# Substitutions in an antibody Fv against a Henriciella thioesterase domain protein

The target is an acyl-CoA thioesterase domain-containing protein from Henriciella sp.

Target sequence: MTKDAGLTDSLPDLQIKAPGDAVAKLPEGADESVLSALIIRAMQAHADSLAEARQARTVSVSLDMTGKPFAGGEVSLRSKVDRQTRTIIFMGGELCVQGDVIQKATAIFRLTEAG

Starting Fv (heavy-chain residues prefixed H:, light-chain L:, target residues unprefixed, each chain numbered sequentially): VH: QVQLQESGPGLVKPSETLSLTCTVSGGSILEFGYFWGWIRQPPGKGLEWIGSILIDLFPYYNPSLKSRVTISVDTSKNQFSLKMNSMTAADTAVYYCARIRFGFGFEEGVGFGLYIDYWGQGTLVTVSS VL: QSALTQPPSVSGAPGQRVAISCTGSSAFIGDNQSVHWYQQLPRTAPKLLIYGNDKRPSGVPDRFSGSQSGTSASLVITGLQPEDEADYFCQSEESDDLYLVFGTGTKVTVL

Computed backbone of the complex, before any changes:
Amino acid sequence: MTKDAGLTDSLPDLQIKAPGDAVAKLPEGADESVLSALIIRAMQAHADSLAEARQARTVSVSLDMTGKPFAGGEVSLRSKVDRQTRTIIFMGGELCVQGDVIQKATAIFRLTEAG
Amino acid sequence: QVQLQESGPGLVKPSETLSLTCTVSGGSILEFGYFWGWIRQPPGKGLEWIGSILIDLFPYYNPSLKSRVTISVDTSKNQFSLKMNSMTAADTAVYYCARIRFGFGFEEGVGFGLYIDYWGQGTLVTVSS
Amino acid sequence: QSALTQPPSVSGAPGQRVAISCTGSSAFIGDNQSVHWYQQLPRTAPKLLIYGNDKRPSGVPDRFSGSQSGTSASLVITGLQPEDEADYFCQSEESDDLYLVFGTGTKVTVL
């Protein structure tokens, strides 16, 4: 049975180890869209962990591929808060496979009141 | 490469509204990594930040001016604008538009910062009867 | 009461070293904020001189250097030249908001 990488249930599960530190398994034949989904979800989870009673709404995300080749297997997703104010989070992220940085990201989240 | 040009009236009557426009060329106002802002400088005095706007159209204003200031964007013209109500003689200044860059995470290796990498040429606005 | 304070003026002869301080509270200068510097030549717009405490944009001579420690930052000009006669402003942002704040400005006079 072949997994359909284009559907939601075909995306790998993120394992959150700590805020800003996540892992996942990259399926065989995964392309750049899978990488992008993983790092966006990892950064969102990190921002959510900082939001407390509020919501972290995505303002913008920028993704850069390094051009390094990659294959299936374990990926590491790291993110750090570059700045947090009362209403906004600036965050950087990296996706690594076997020690190589494959993708870099920068994201901006706005903290909004729930409801 | 990126250039900023202010346009608008050089003379405003007391109590009226100042309206200035900044035209951006050589780059897009929607480009990731930037705020777009206004700074003023009364003759012979220092610089005062008026406000900035982020790409989701959320403005940030100097608290001392917030009640009188609106910053807006026209993406189709690649422009952003300043309106300032209830002008007085104390508002006489050179007005600059600015591109404000924010810092990068892993690539910079340094702390976050907001700094102006491009300034407009400035336009003198005089408030006089 | 300005958030960032600079001396009103400093002076030096050609070839000398001058330093300009920028001081504030931890709300404006600290471990998680950067200080930036602008040069404003007479009757011109300011231009970026130093960003991120100590980084020079392309085209800025290496005789300009910046530093930050505690709640203070400094701009140093070595080998002072006549064209360095200008106003210099430090700038940061408030720790809890994205509000830009400028220093009071320093006039550098070359004797």

Nothing here is measured in a lab: the structures are computed, and every outcome is a prediction drawn from them.

## H:F58Y/L:Q33N

In the starting design, our initial reference, H:F58 of CDR-H2 rests against R110, and L:Q33 of CDR-L1 grazes R83. The double mutant is predicted to bind more tightly and becomes the reference.

H:Y58 keeps R110 and also reaches T87, while L:N33 still only grazes R83 and L:L98 loses contact with I88. The tyrosine's longer reach is a plausible explanation, but neither substitution is tested alone.

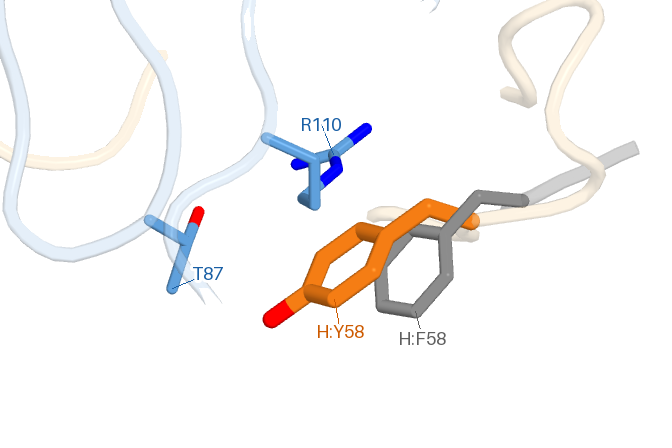
H:F58Y beside T87 and R110, with the old side chain in gray, the new one in orange and target residues in blue. Each close-up shows one of several predicted models, with close polar atoms joined by dashes; the discussion ignores those that don't recur across predictions.

## H:G105P

H:G105, in CDR-H3, hydrogen-bonds to D82 through its backbone. With proline there, the mutant ranks about level, so the reference stays.

H:P105 has no consistent target contact. Proline lacks a backbone NH and restricts the loop, yet losing the bond has no clear cost, which suggests it is dispensable.

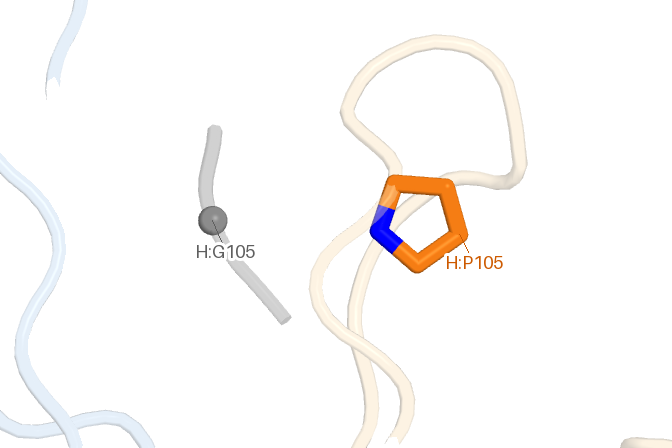
H:G105P, with the old binder laid onto the new pose and no target residue near enough to draw.

## H:Y60R/H:F102L

H:Y60 in CDR-H2 hydrogen-bonds to R110, and H:F102 in CDR-H3 lies against F90 and I108. Changing both is predicted to weaken binding, and neither substitution is kept.

H:L102 retains both partners, but H:R60 merely brushes T87. H:D56 loses its salt bridges to R57 and R110, though it gains a backbone hydrogen bond to the latter. A positive charge near these arginines may unsettle CDR-H2, although the leucine could also contribute.

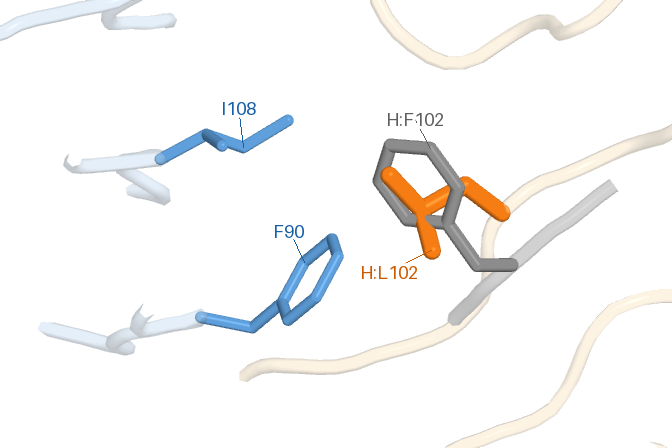
H:F102L with F90 and I108.

## H:Y58T

The ring of H:Y58 contacts T87 and R110. The threonine mutant ranks lower and is dropped.

H:T58 still touches R110 and even hydrogen-bonds to it, and H:G105 gains a backbone hydrogen bond to K80. The T87 contact is gone, however. A short polar side chain apparently cannot replace the surface the ring covers.

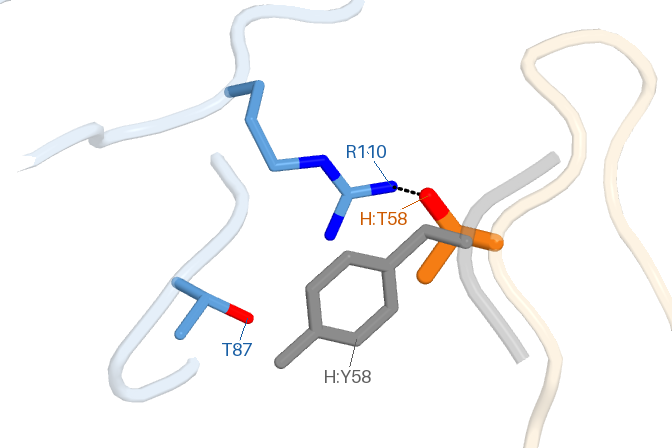
H:Y58T with T87 and R110.

## H:F102V

This time H:F102, which touches F90 and I108, is changed alone. Valine is predicted to improve binding, giving a new reference.

H:V102 keeps F90 and gives up I108, so the residue's own contacts don't explain the gain. Perhaps a smaller hydrophobic side chain lets the rest of CDR-H3 settle better.

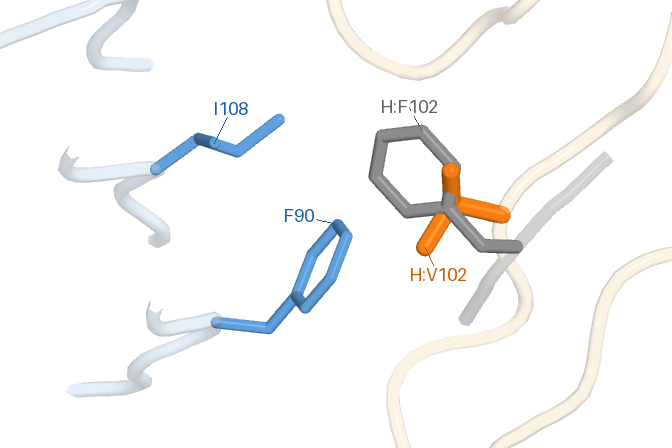
H:F102V with F90 and I108.

## H:G105R

In the current reference, H:G105 makes only a glancing contact with D82. Arginine leaves predicted binding essentially unchanged and is not adopted.

H:R105 lies against D82 and hydrogen-bonds with it, and L:D97 gains a salt bridge to R86. Meanwhile, H:F104 loses I108, H:F112 loses F90, and L:N32 loses its backbone hydrogen bond to R83. The gains and losses may simply cancel.

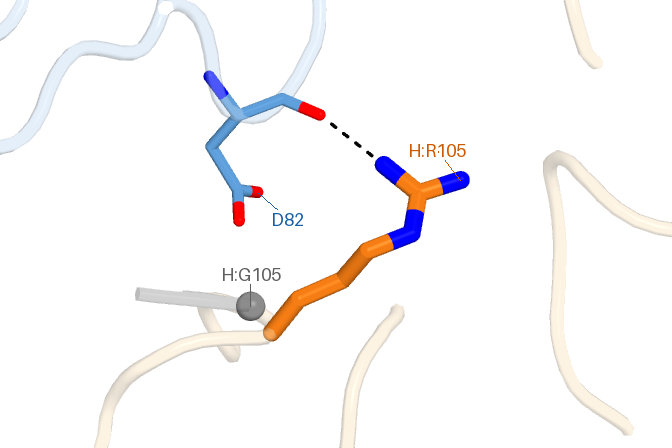
H:G105R with D82.

## H:Y60N

Here H:Y60, the hydrogen-bond partner of R110, is replaced on its own. The mutant is predicted to bind more weakly, so tyrosine stays.

H:N60 makes no lasting target contact, and H:Y58 slips off T87. New light-chain interactions with R86 do not make up for this. Asparagine can form hydrogen bonds, but it is probably too short to reach R110.

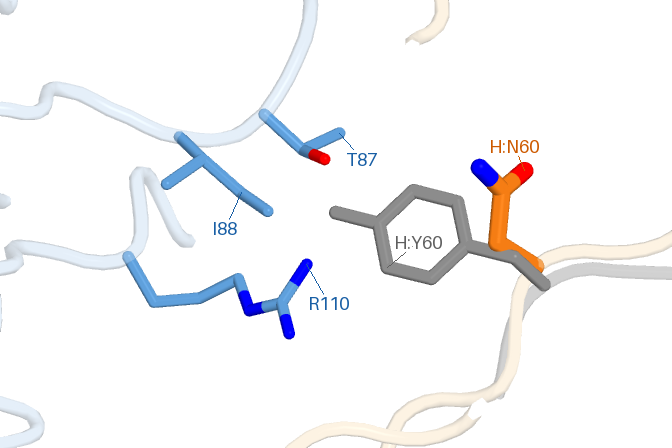
H:Y60N with T87, I88 and R110.

## H:G105P with valine at H:102

Proline again replaces H:G105, which just brushes D82, but the background now includes H:F102V. This mutant ranks higher and takes over as the reference.

H:P105 now sits against D82. The same substitution was neutral with phenylalanine at H:102, so its effect depends on context. The valine may allow a loop shape that proline can then hold in place.

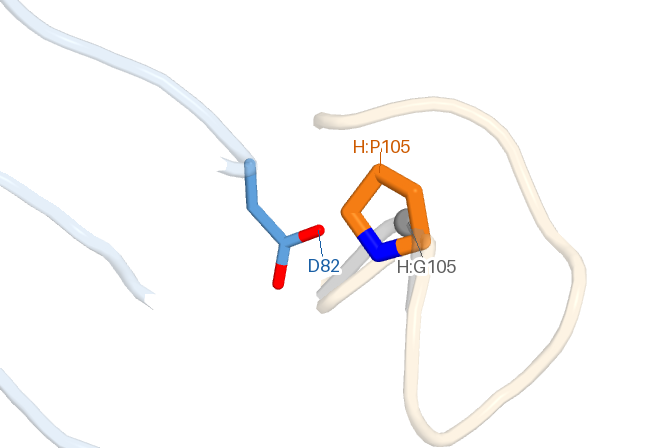
H:G105P with D82.

## H:Y60W/H:F112I

H:Y60 hydrogen-bonds to R110, while H:F112 in CDR-H3 contacts R83 and F90. The pair of substitutions is predicted to impair binding severely and is discarded.

H:W60 touches I88 instead of bonding to R110, and H:I112 has no persistent partner. H:D56 also loses V59, and H:F106 loses its backbone hydrogen bond to D82. Two separate anchors seem to be weakened at once, and their shares of the damage cannot be separated.

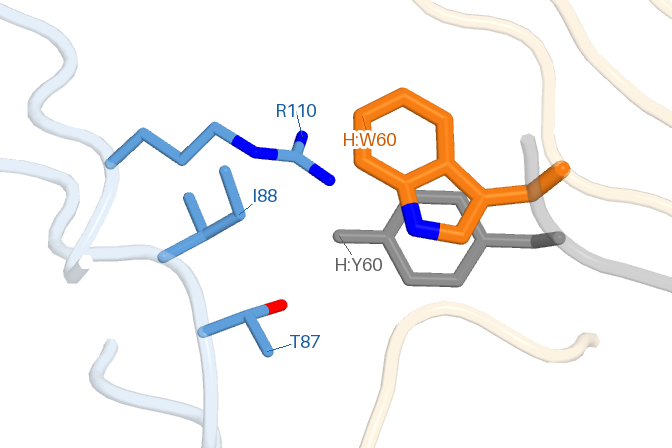
H:Y60W with T87, I88 and R110.

## H:F104E

H:F104 in CDR-H3 covers F90, T106 and I108, a largely nonpolar patch on the target's strands. With glutamate, the mutant ranks far lower, and the reference is unchanged.

H:E104 leaves the patch and only skims D82, another acid. In CDR-H2, H:D56 loses its R110 salt bridge and H:Y58 loses T87. The likely cause is the loss of hydrophobic packing, possibly compounded by charge repulsion.

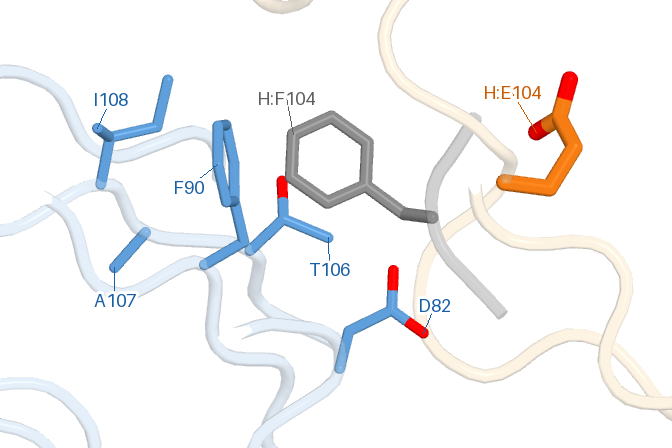
H:F104E with D82, F90, T106, A107 and I108.

## L:D96T

L:D96, in CDR-L3, lightly touches T85. Threonine makes no real difference to the ranking and is not carried forward.

L:T96 is similarly peripheral, grazing T85 and R86. The negative charge here seems to contribute little.

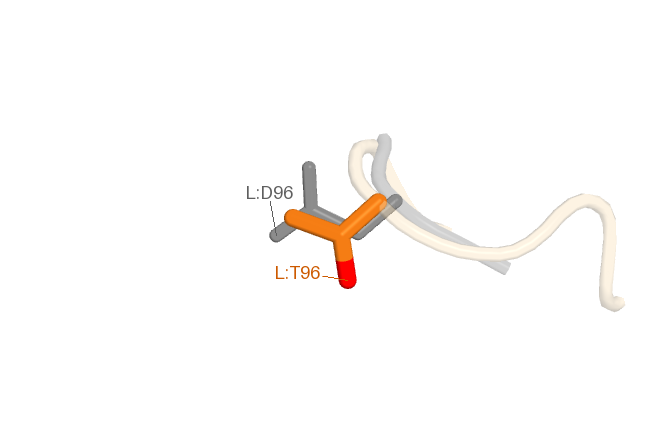
L:D96T, with no target residue close enough to be shown.

## H:F35D

H:F35 in CDR-H1 rests against F90. Aspartate is predicted to weaken binding greatly, so phenylalanine is retained.

The mutant cannot be placed on the target with confidence, leaving no reliable contacts to interpret. Presumably a small charged group is a poor substitute for an aromatic ring beside F90.

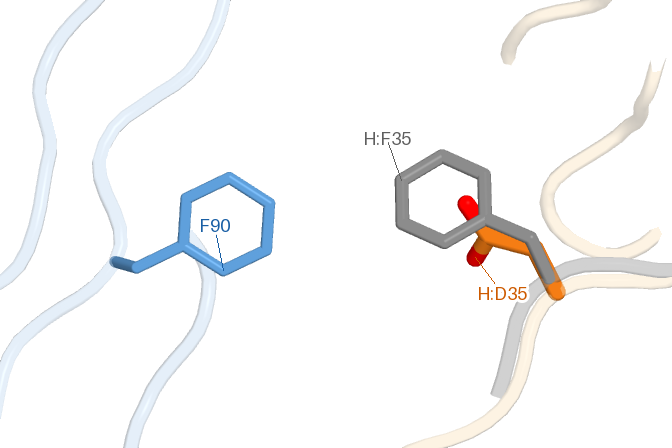
H:F35D near F90, with the mutant laid onto the earlier design's pose.

## H:F104K

Lysine now replaces H:F104, the ring over F90, T106 and I108. The mutant is predicted to bind more weakly and is set aside.

H:K104 holds on to T106 alone. The drop is smaller than with glutamate, perhaps because lysine's long aliphatic stem preserves some packing. Since both charges lose F90 and I108 and rank lower, this patch appears to prefer a hydrophobic partner.

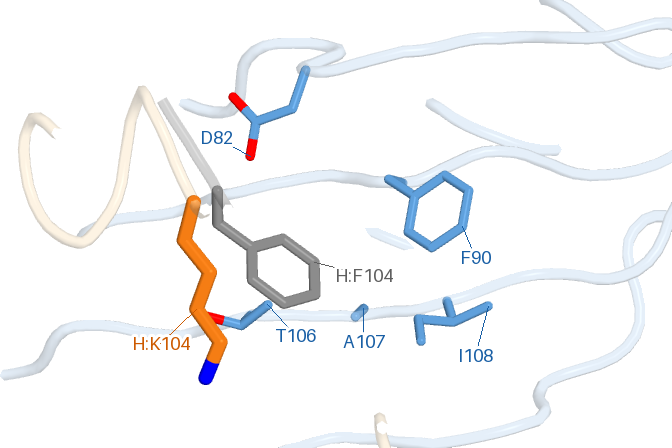
H:F104K with D82, F90, T106, A107 and I108.

## H:Y58L

H:Y58, which spans T87 and R110, becomes leucine. This is predicted to impair binding, and the reference stands.

H:L58 contacts only R110. H:Y60 picks up a hydrogen bond to T87 and a contact with I88, but that is not enough. Together with the threonine result, this suggests that the ring's size and shape matter more than polarity or hydrophobicity alone.

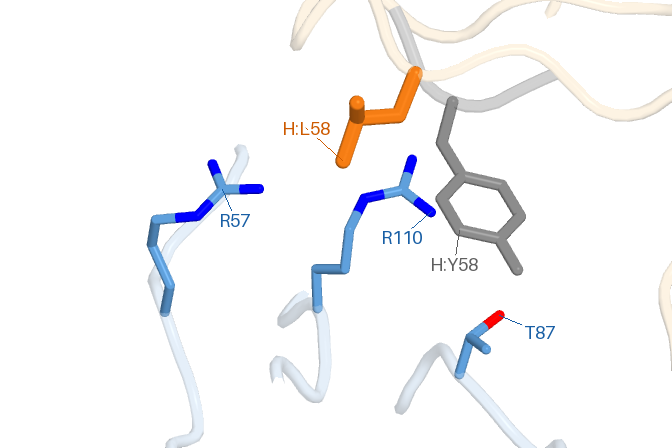
H:Y58L with R57, T87 and R110.

## H:V102D/H:P105I

In CDR-H3, H:V102 touches F90 and H:P105 touches D82. The double mutant ranks far below the reference and is not kept.

H:D102 trades F90 for a salt bridge with R83, and H:I105 makes no stable contact. H:F106 loses both K80 and its backbone hydrogen bond to D82, and H:Y58 loses T87. The loop probably shifts at a cost the salt bridge cannot repay, though either substitution could be responsible.

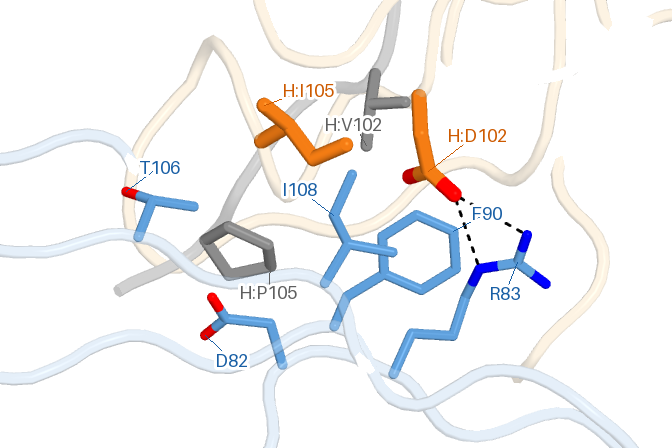
H:V102D/H:P105I with D82, R83, F90, T106 and I108.

## The resulting design

The best design is H:F58Y/H:F102V/H:G105P/L:Q33N. It ranks far higher than the start, and its interface is predicted with confidence.

Final sequence: VH: QVQLQESGPGLVKPSETLSLTCTVSGGSILEFGYFWGWIRQPPGKGLEWIGSILIDLYPYYNPSLKSRVTISVDTSKNQFSLKMNSMTAADTAVYYCARIRVGFPFEEGVGFGLYIDYWGQGTLVTVSS VL: QSALTQPPSVSGAPGQRVAISCTGSSAFIGDNNSVHWYQQLPRTAPKLLIYGNDKRPSGVPDRFSGSQSGTSASLVITGLQPEDEADYFCQSEESDDLYLVFGTGTKVTVL

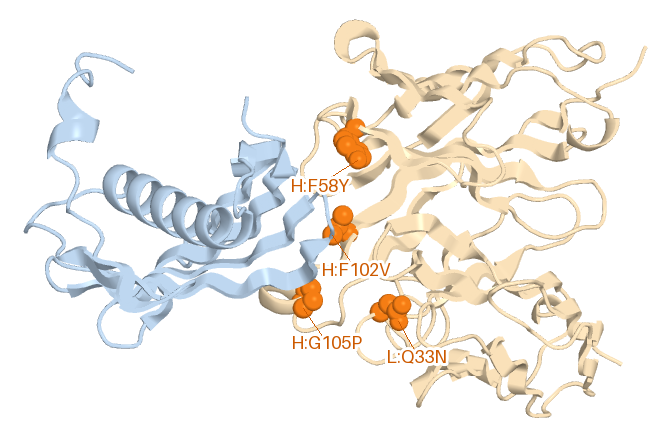
The whole final complex, with the target in pale blue, the binder in pale orange and the side chains that differ from the start as orange spheres.

## What this target wants

The predictions favor hydrophobic cover over the strand face around F90, T106 and I108. Keep phenylalanine at H:35 and H:104, where every charged replacement ranks lower. H:F112 also contacts F90, though it is never changed alone. At H:102, the smaller valine is preferred to phenylalanine, and with it in place, proline is favored at H:105 beside D82.

Around R110, the predictions favor tyrosine at H:58 to reach T87 and tyrosine at H:60 to make the hydrogen bond, alongside the H:D56 salt bridge. H:F32 across S60 to S62 and T106 to I108, H:F106 over K80 and G92 to E94, and L:E93 paired with R83 also carry the modelled interface but are untested. L:96 appears tolerant.

Avoid putting charge against the F90 patch, shortening the CDR-H2 tyrosines, or giving up packing for an extra hydrogen bond or salt bridge.